# Substitutions in a minibinder against a SnoaL-like protein

The target is a SnoaL-like domain-containing protein from Actinomycetes.

Target sequence: MADTADLARNYLSHLTNREWDAWSALLHPDVIYTTPQSRERRRGREAFLRFNQEYPGDWQLTEKWVLGDTDRAVIWFAWTVGDDCGDAQSFLSFDDSGRITEITEFWPEPYDDPDRATPATERF

Starting minibinder: ESFVEAAKKLKELLKEAKDNPKEKKDILFSLKDIFEAFWEFIEENEDDDEEVEEMLELQKEILKAF

Structure prediction before any mutation:
Amino acid sequence: MADTADLARNYLSHLTNREWDAWSALLHPDVIYTTPQSRERRRGREAFLRFNQEYPGDWQLTEKWVLGDTDRAVIWFAWTVGDDCGDAQSFLSFDDSGRITEITEFWPEPYDDPDRATPATERF
Amino acid sequence: ESFVEAAKKLKELLKEAKDNPKEKKDILFSLKDIFEAFWEFIEENEDDDEEVEEMLELQKEILKAF
Repeated sequence: MADTADLARNYLSHLTNREWDAWSALLHPDVIYTTPQSRERRRGREAFLRFNQEYPGDWQLTEKWVLGDTDRAVIWFAWTVGDDCGDAQSFLSFDDSGRITEITEFWPEPYDDPDRATPATERF
Repeated sequence: ESFVEAAKKLKELLKEAKDNPKEKKDILFSLKDIFEAFWEFIEENEDDDEEVEEMLELQKEILKAF
């Protein structure tokens, strides 16, 4: 199995480069994406793919650091959209085949755009 | 019992972990669990602004510590 840190770096790289086929191939079909600060959860690879494809703006993500172990990794990255910027942390869980089964993501600023939820978004 | 106090303790441990990636990772996942539990605990109470602001500041400080 590939190193989870390397898998996490590939995840971030494919995402920021809009390499959707390669990016989605890293995801388990039933992947769960959770943003606790907005109390939102999305279930399924297609829903998560659509969420990112429809996210507005010319956003770019840059790795600051990655830490991984056997079945989990943490990504700290910077994001930019035009003149705006910030940081975020993504916590990834992997199954035995190396596919991502869960992503929990935090932004240090308030998540203040809940109306960008897609139809597949669940509130908890 | 305070999520904020638990996060503060883990933040201090994270700073002391320095060049130990395994320890950093374990601490970061503990912080993830605390943050997730906090946000699930927060109800639709508008009067919790001070605790919410403190937690957001802690999350920002933890990101900036790296």

All structures and outcomes here came from computational prediction, not from measurement.

## Along helices 2 and 3

The first mutant combined P21H, L63K and K64E, and predicted binding was much weaker than for the starting design, the initial reference. The binder's L63, in helix 3, had packed against target W76 and Q89, while K64 only grazed W76 and loop residue P21 made no steady contact. The mutant could not be placed reliably on the target. A charge at the hydrophobic position 63 was a plausible cause, though none of the substitutions was isolated.

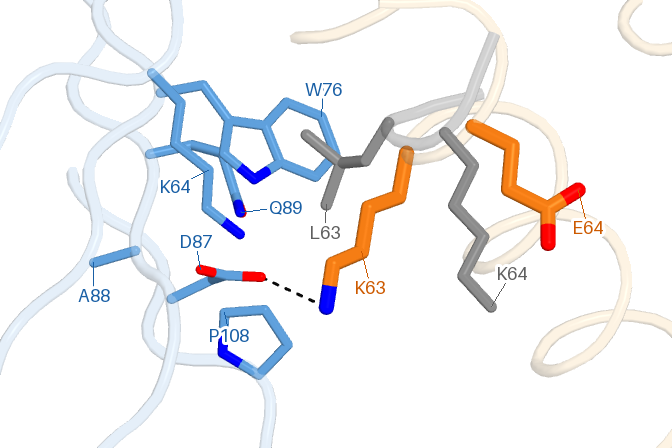
L63K and K64E near target W76, Q89 and P108, with old side chains gray, new ones orange and target residues blue. Throughout, dashed lines are the polar contacts of just the one model drawn; some don't hold up in repeat predictions, and the text doesn't count them.

K25V, in helix 2, was predicted to boost binding and became the reference. The lysine had formed a salt bridge with target D69 but also lay near the like charge of R72. Valine packed against target L67, G68, D69 and R72, suggesting that a compact, uncharged side chain was worth more here than the ion pair.

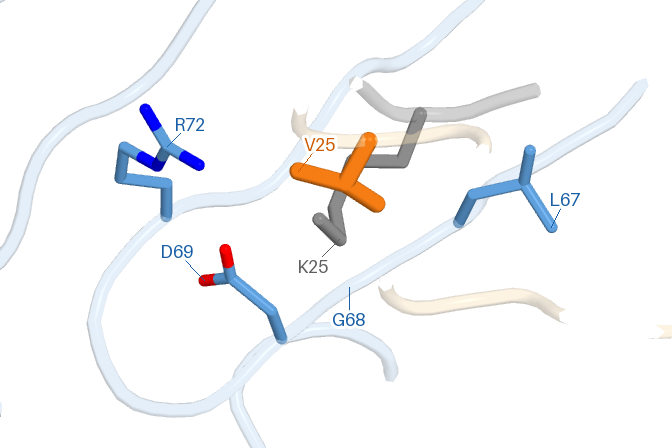
K25V beside target L67, G68, D69 and R72.

With E36Q, W39L and L56V together, predicted binding was weaker. In helix 2, Q36 kept target P36 but lost T104, and L39 lost the tryptophan's contact with target F106 while gaining a backbone hydrogen bond to R39. In helix 3, V56 no longer reached target P108. Reduced packing probably mattered, but the blame could not be divided.

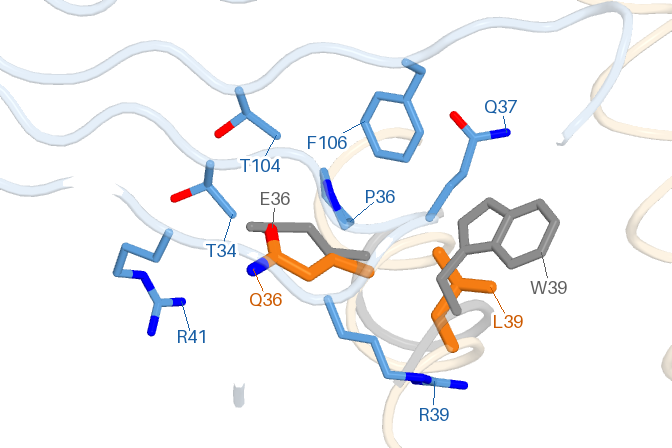
W39L and E36Q near target P36, Q37, T104 and F106.

## Helix 3 and the target's strands

Q59H left predicted binding about the same, so the reference stood. Glutamine had packed on target P108; histidine kept that contact, reached F106 and hydrogen-bonded to Q89. The added contacts brought no evident benefit.

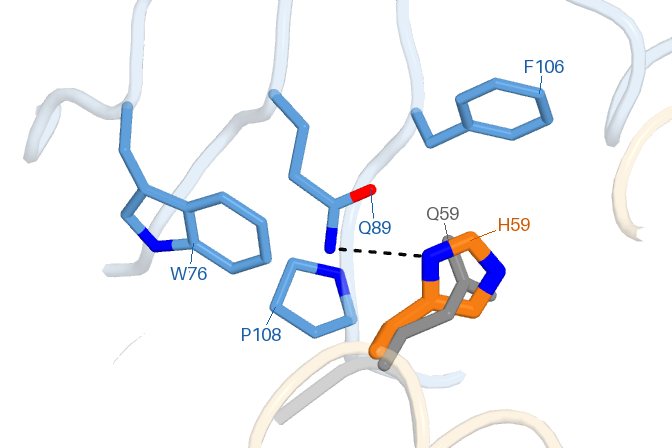
Q59H among target W76, Q89, F106 and P108.

Predicted binding was also little changed by L63M, which was not kept. Leucine had lain against target K64, W65 and W76. Methionine retained W76, touched D87 and made a backbone hydrogen bond to W65, so another hydrophobic side chain apparently served equally well.

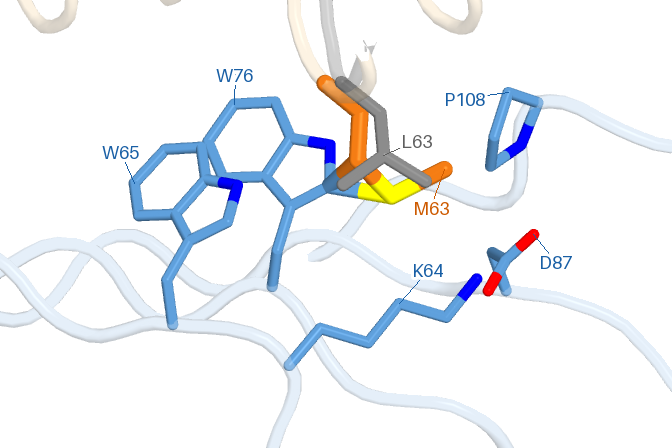
L63M near target K64, W65, W76 and D87.

## Contacts with the target's aromatic residues

The combination of L28K, F35M and F66M was predicted to diminish binding sharply. In the reference, L28 packed on target W65 and V74, F35 on target F106, and the terminal F66 on target W65 and L67. No dependable pose emerged for the mutant. Burying a lysine against nonpolar residues is costly, making L28K a suspect, though it was not tested alone.

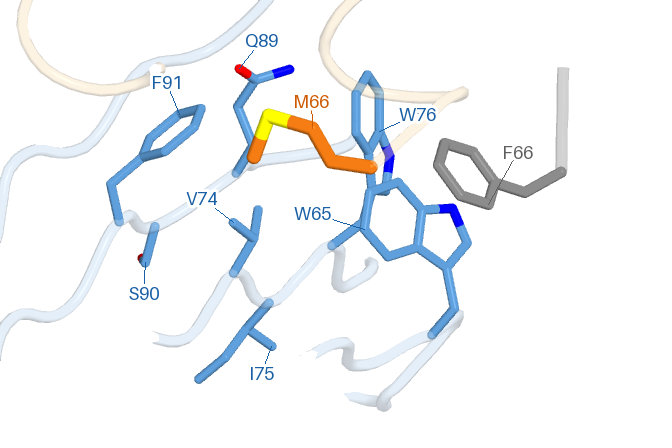
F66M near target W65, V74 and W76, with the mutant laid onto the earlier design's pose.

Predicted binding was far weaker with K32Y, E40G and I62L. Tyrosine kept the lysine's contacts with target F91, T104 and F106 and added a hydrogen bond to T104. G40 lost a backbone hydrogen bond to target R39, position 62 remained marginal, and binder L63 lost target W65. Glycine may also have destabilized helix 2, but no single cause could be assigned.

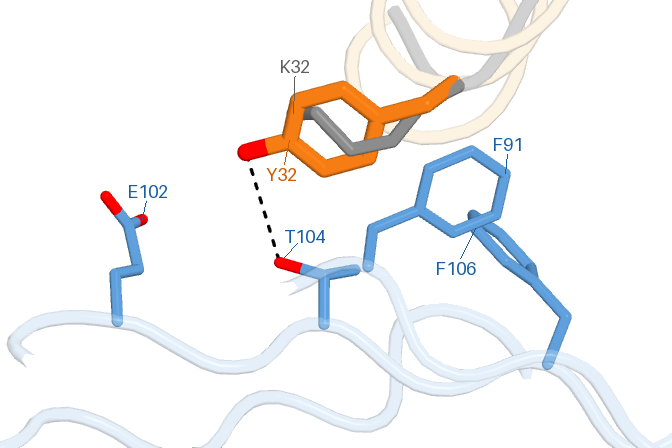
K32Y near target F91, T104 and F106.

L63W made no appreciable difference to predicted binding and was set aside. Tryptophan still packed on target W65 and W76 but lost target K64, while binder L56 lost target P108. The site seemed to accept extra bulk without rewarding it.

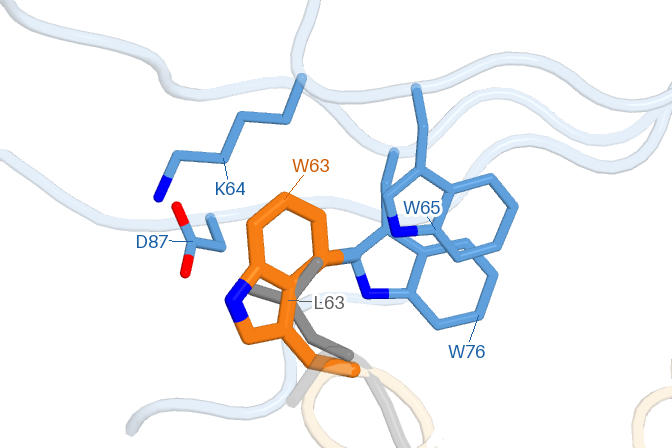
L63W beside target K64, W65, W76 and D87.

With F66L, predicted binding held steady, and the reference stayed. Leucine covered target W65 and L67 as phenylalanine had, suggesting that the binder's last residue did not need a ring.

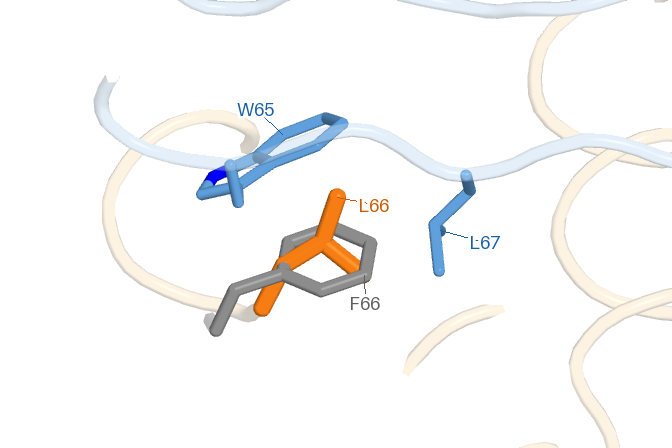
F66L against target W65 and L67.

## The far end of helix 2

E43Q had essentially no effect on predicted binding and was not adopted. Glutamine gave up the salt bridge to target R39 but still packed against it, and hydrogen-bonded to the backbone of target F124. One polar interaction may have offset the other.

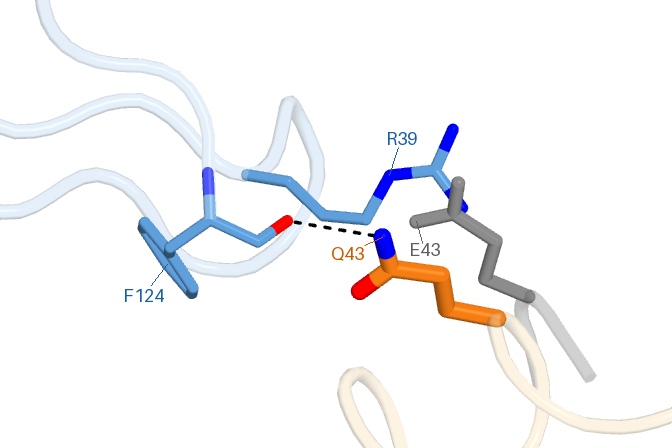
E43Q near target R39 and F124.

Predicted binding was stronger with F35Y, which became the reference. Both rings packed on target F106, and no new partner appeared for the hydroxyl. The contacts did not explain the gain.

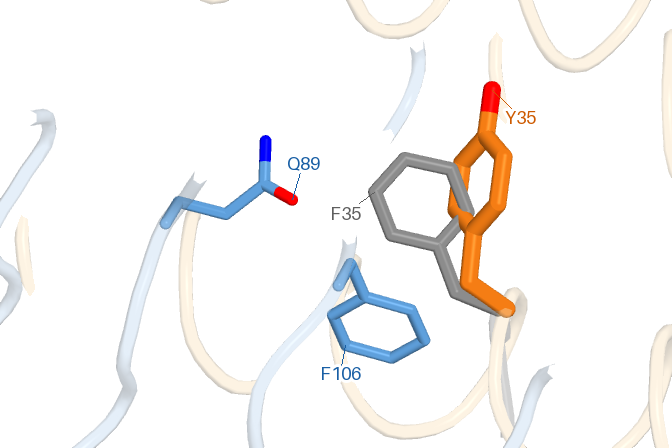
F35Y near target Q89 and F106.

## The interface edges and helix 3

Together, D26L, E57Q and F66A were predicted to boost binding greatly, and all three entered the reference. The binder's D26 had formed a salt bridge with target R72 while lying near the like charge of D69; leucine merely brushed R72. Position 57 made no steady contact before or after, and A66 kept target W65 but lost L67.

Elsewhere, binder Q59 gained a hydrogen bond to target Q89, while binder K32 and E36 lost some packing. Removing two negative charges may have helped against this acidic target, or the binder may have settled differently, but no substitution could be credited individually.

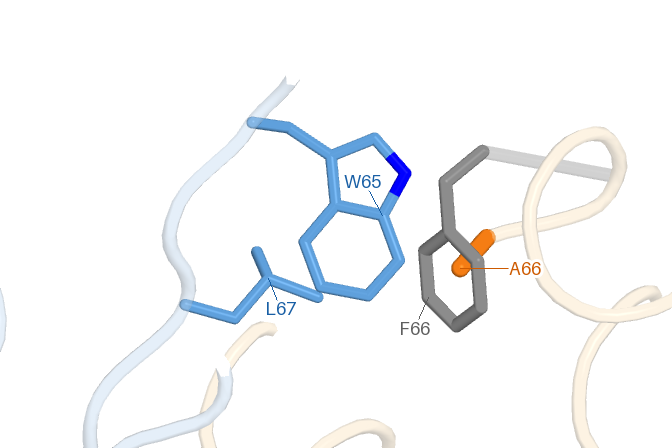
F66A beside target W65 and L67.

Q59H, tried again on this reference, was predicted to diminish binding severely. Glutamine had been hydrogen-bonded to target Q89 and packed on P108, whereas histidine touched only F106. The earlier, neutral histidine had made both of those contacts, so the effect of this substitution appeared to depend on how the rest of the binder sat.

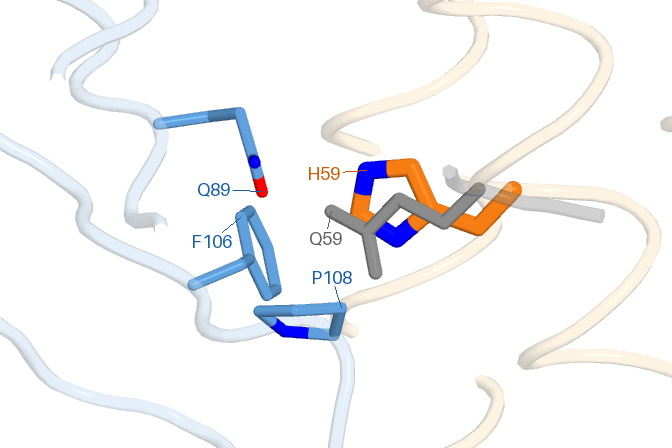
Q59H near target Q89, F106 and P108.

K64E alone left predicted binding essentially unchanged and was not retained. Both side chains packed on target W76, apparently regardless of charge. This made K64E a less likely cause of the first mutant's loss, although the background differed.

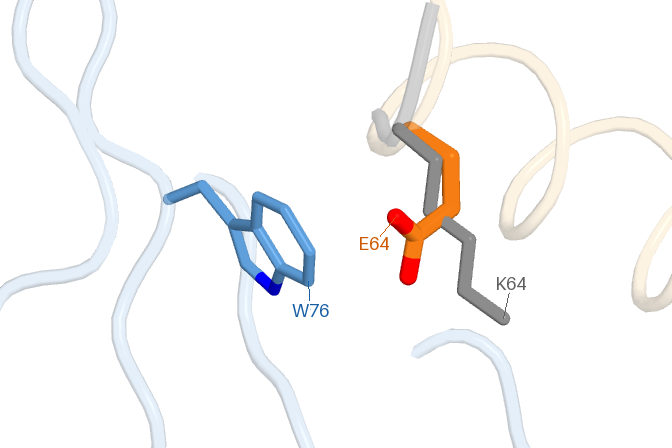
K64E beside target W76.

## Around the target's proline-rich loop

Predicted binding became much weaker when L26F, K32R and L56K were combined. Position 26 still only grazed target R72, and R32 added F106 to the lysine's contacts with target F91 and T104. L56 had packed along target P108, E109 and P110, but K56 scarcely reached P108, and binder Q59 lost its hydrogen bond to target Q89. These helix 3 losses offered a likely, though unisolated, explanation.

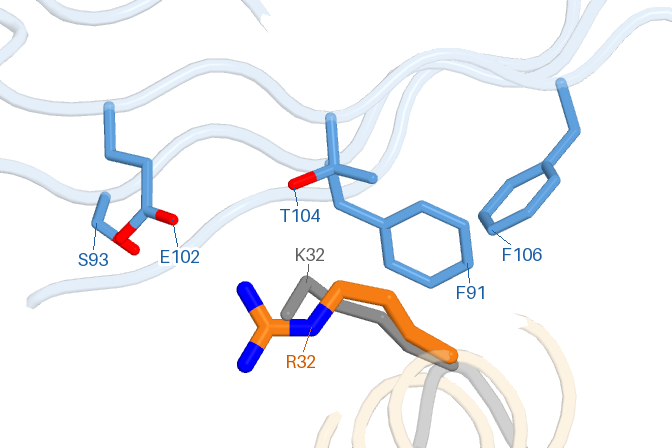
K32R near target F91, T104 and F106.

K60W was predicted to diminish binding. The lysine had rested on target P108, while tryptophan contacted D87 and P110 instead. Despite new contacts elsewhere, binder L56 and Q59 both lost P108, and the hydrogen bond from Q59 to target Q89 disappeared. The bulky ring may have displaced helix 3.

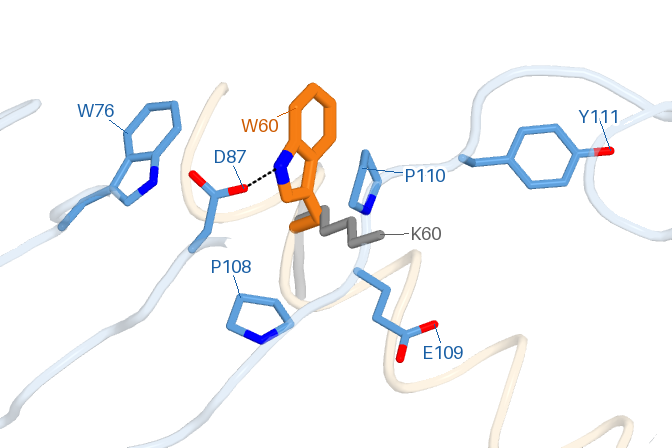
K60W near target D87, P108 and P110, with the old binder laid onto the new pose.

For E53R, predicted binding stayed about the same, and the reference was kept. Neither side chain at this helix 3 position made steady contact with the target, which probably explained the tolerance.

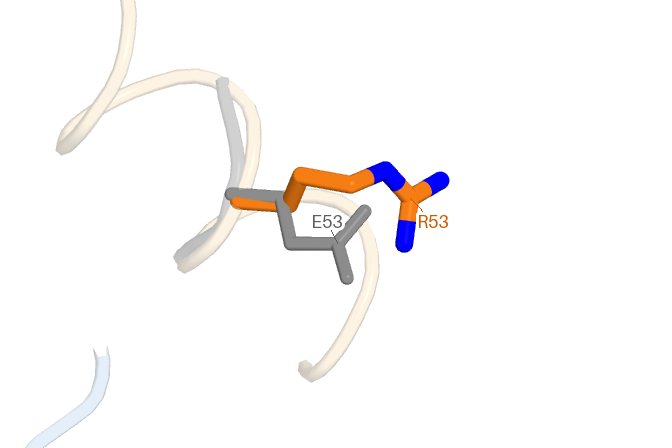
E53R, with no target residue close enough to be drawn.

## The whole interface

The best design carried K25V, D26L, F35Y, E57Q and F66A. Its interface was modelled confidently, and its predicted binding was much stronger than that of the starting design.

Final minibinder: ESFVEAAKKLKELLKEAKDNPKEKVLILFSLKDIYEAFWEFIEENEDDDEEVEEMLQLQKEILKAA

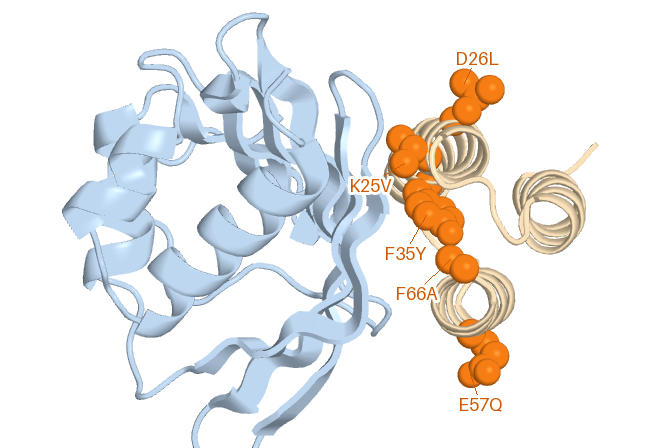
The final complex, with the target pale blue, the binder pale orange and side chains that differ from the start as orange spheres.

Along helix 2, the predictions favored valine over lysine at 25, against the target's L67 to D69 segment, and tyrosine over phenylalanine at 35, against target F106. The final interface also rested on binder L28 and F29 against target V74 and its neighbors, K32 against target F91 and T104, and W39 against target Q37 and F106. Of these four, F29 was never varied and the others changed only in combinations, so keeping them was a cautious choice.

In helix 3, the predictions favored leucine at 56 along the target's prolines, glutamine at 59 hydrogen-bonded to target Q89, and lysine rather than tryptophan at 60. Position 63 accepted leucine, methionine or tryptophan against target W76. Positions 43, 53, 64 and 66 were tolerant, and uncharged residues at 26 and 57 were favored as a set with alanine at 66.

The changes to avoid, judging partly from combined mutants, were lysine at the hydrophobic positions 28, 56 and 63, glycine within helix 2, and substitutions that pulled Q59 away from the target's Q89 and P108.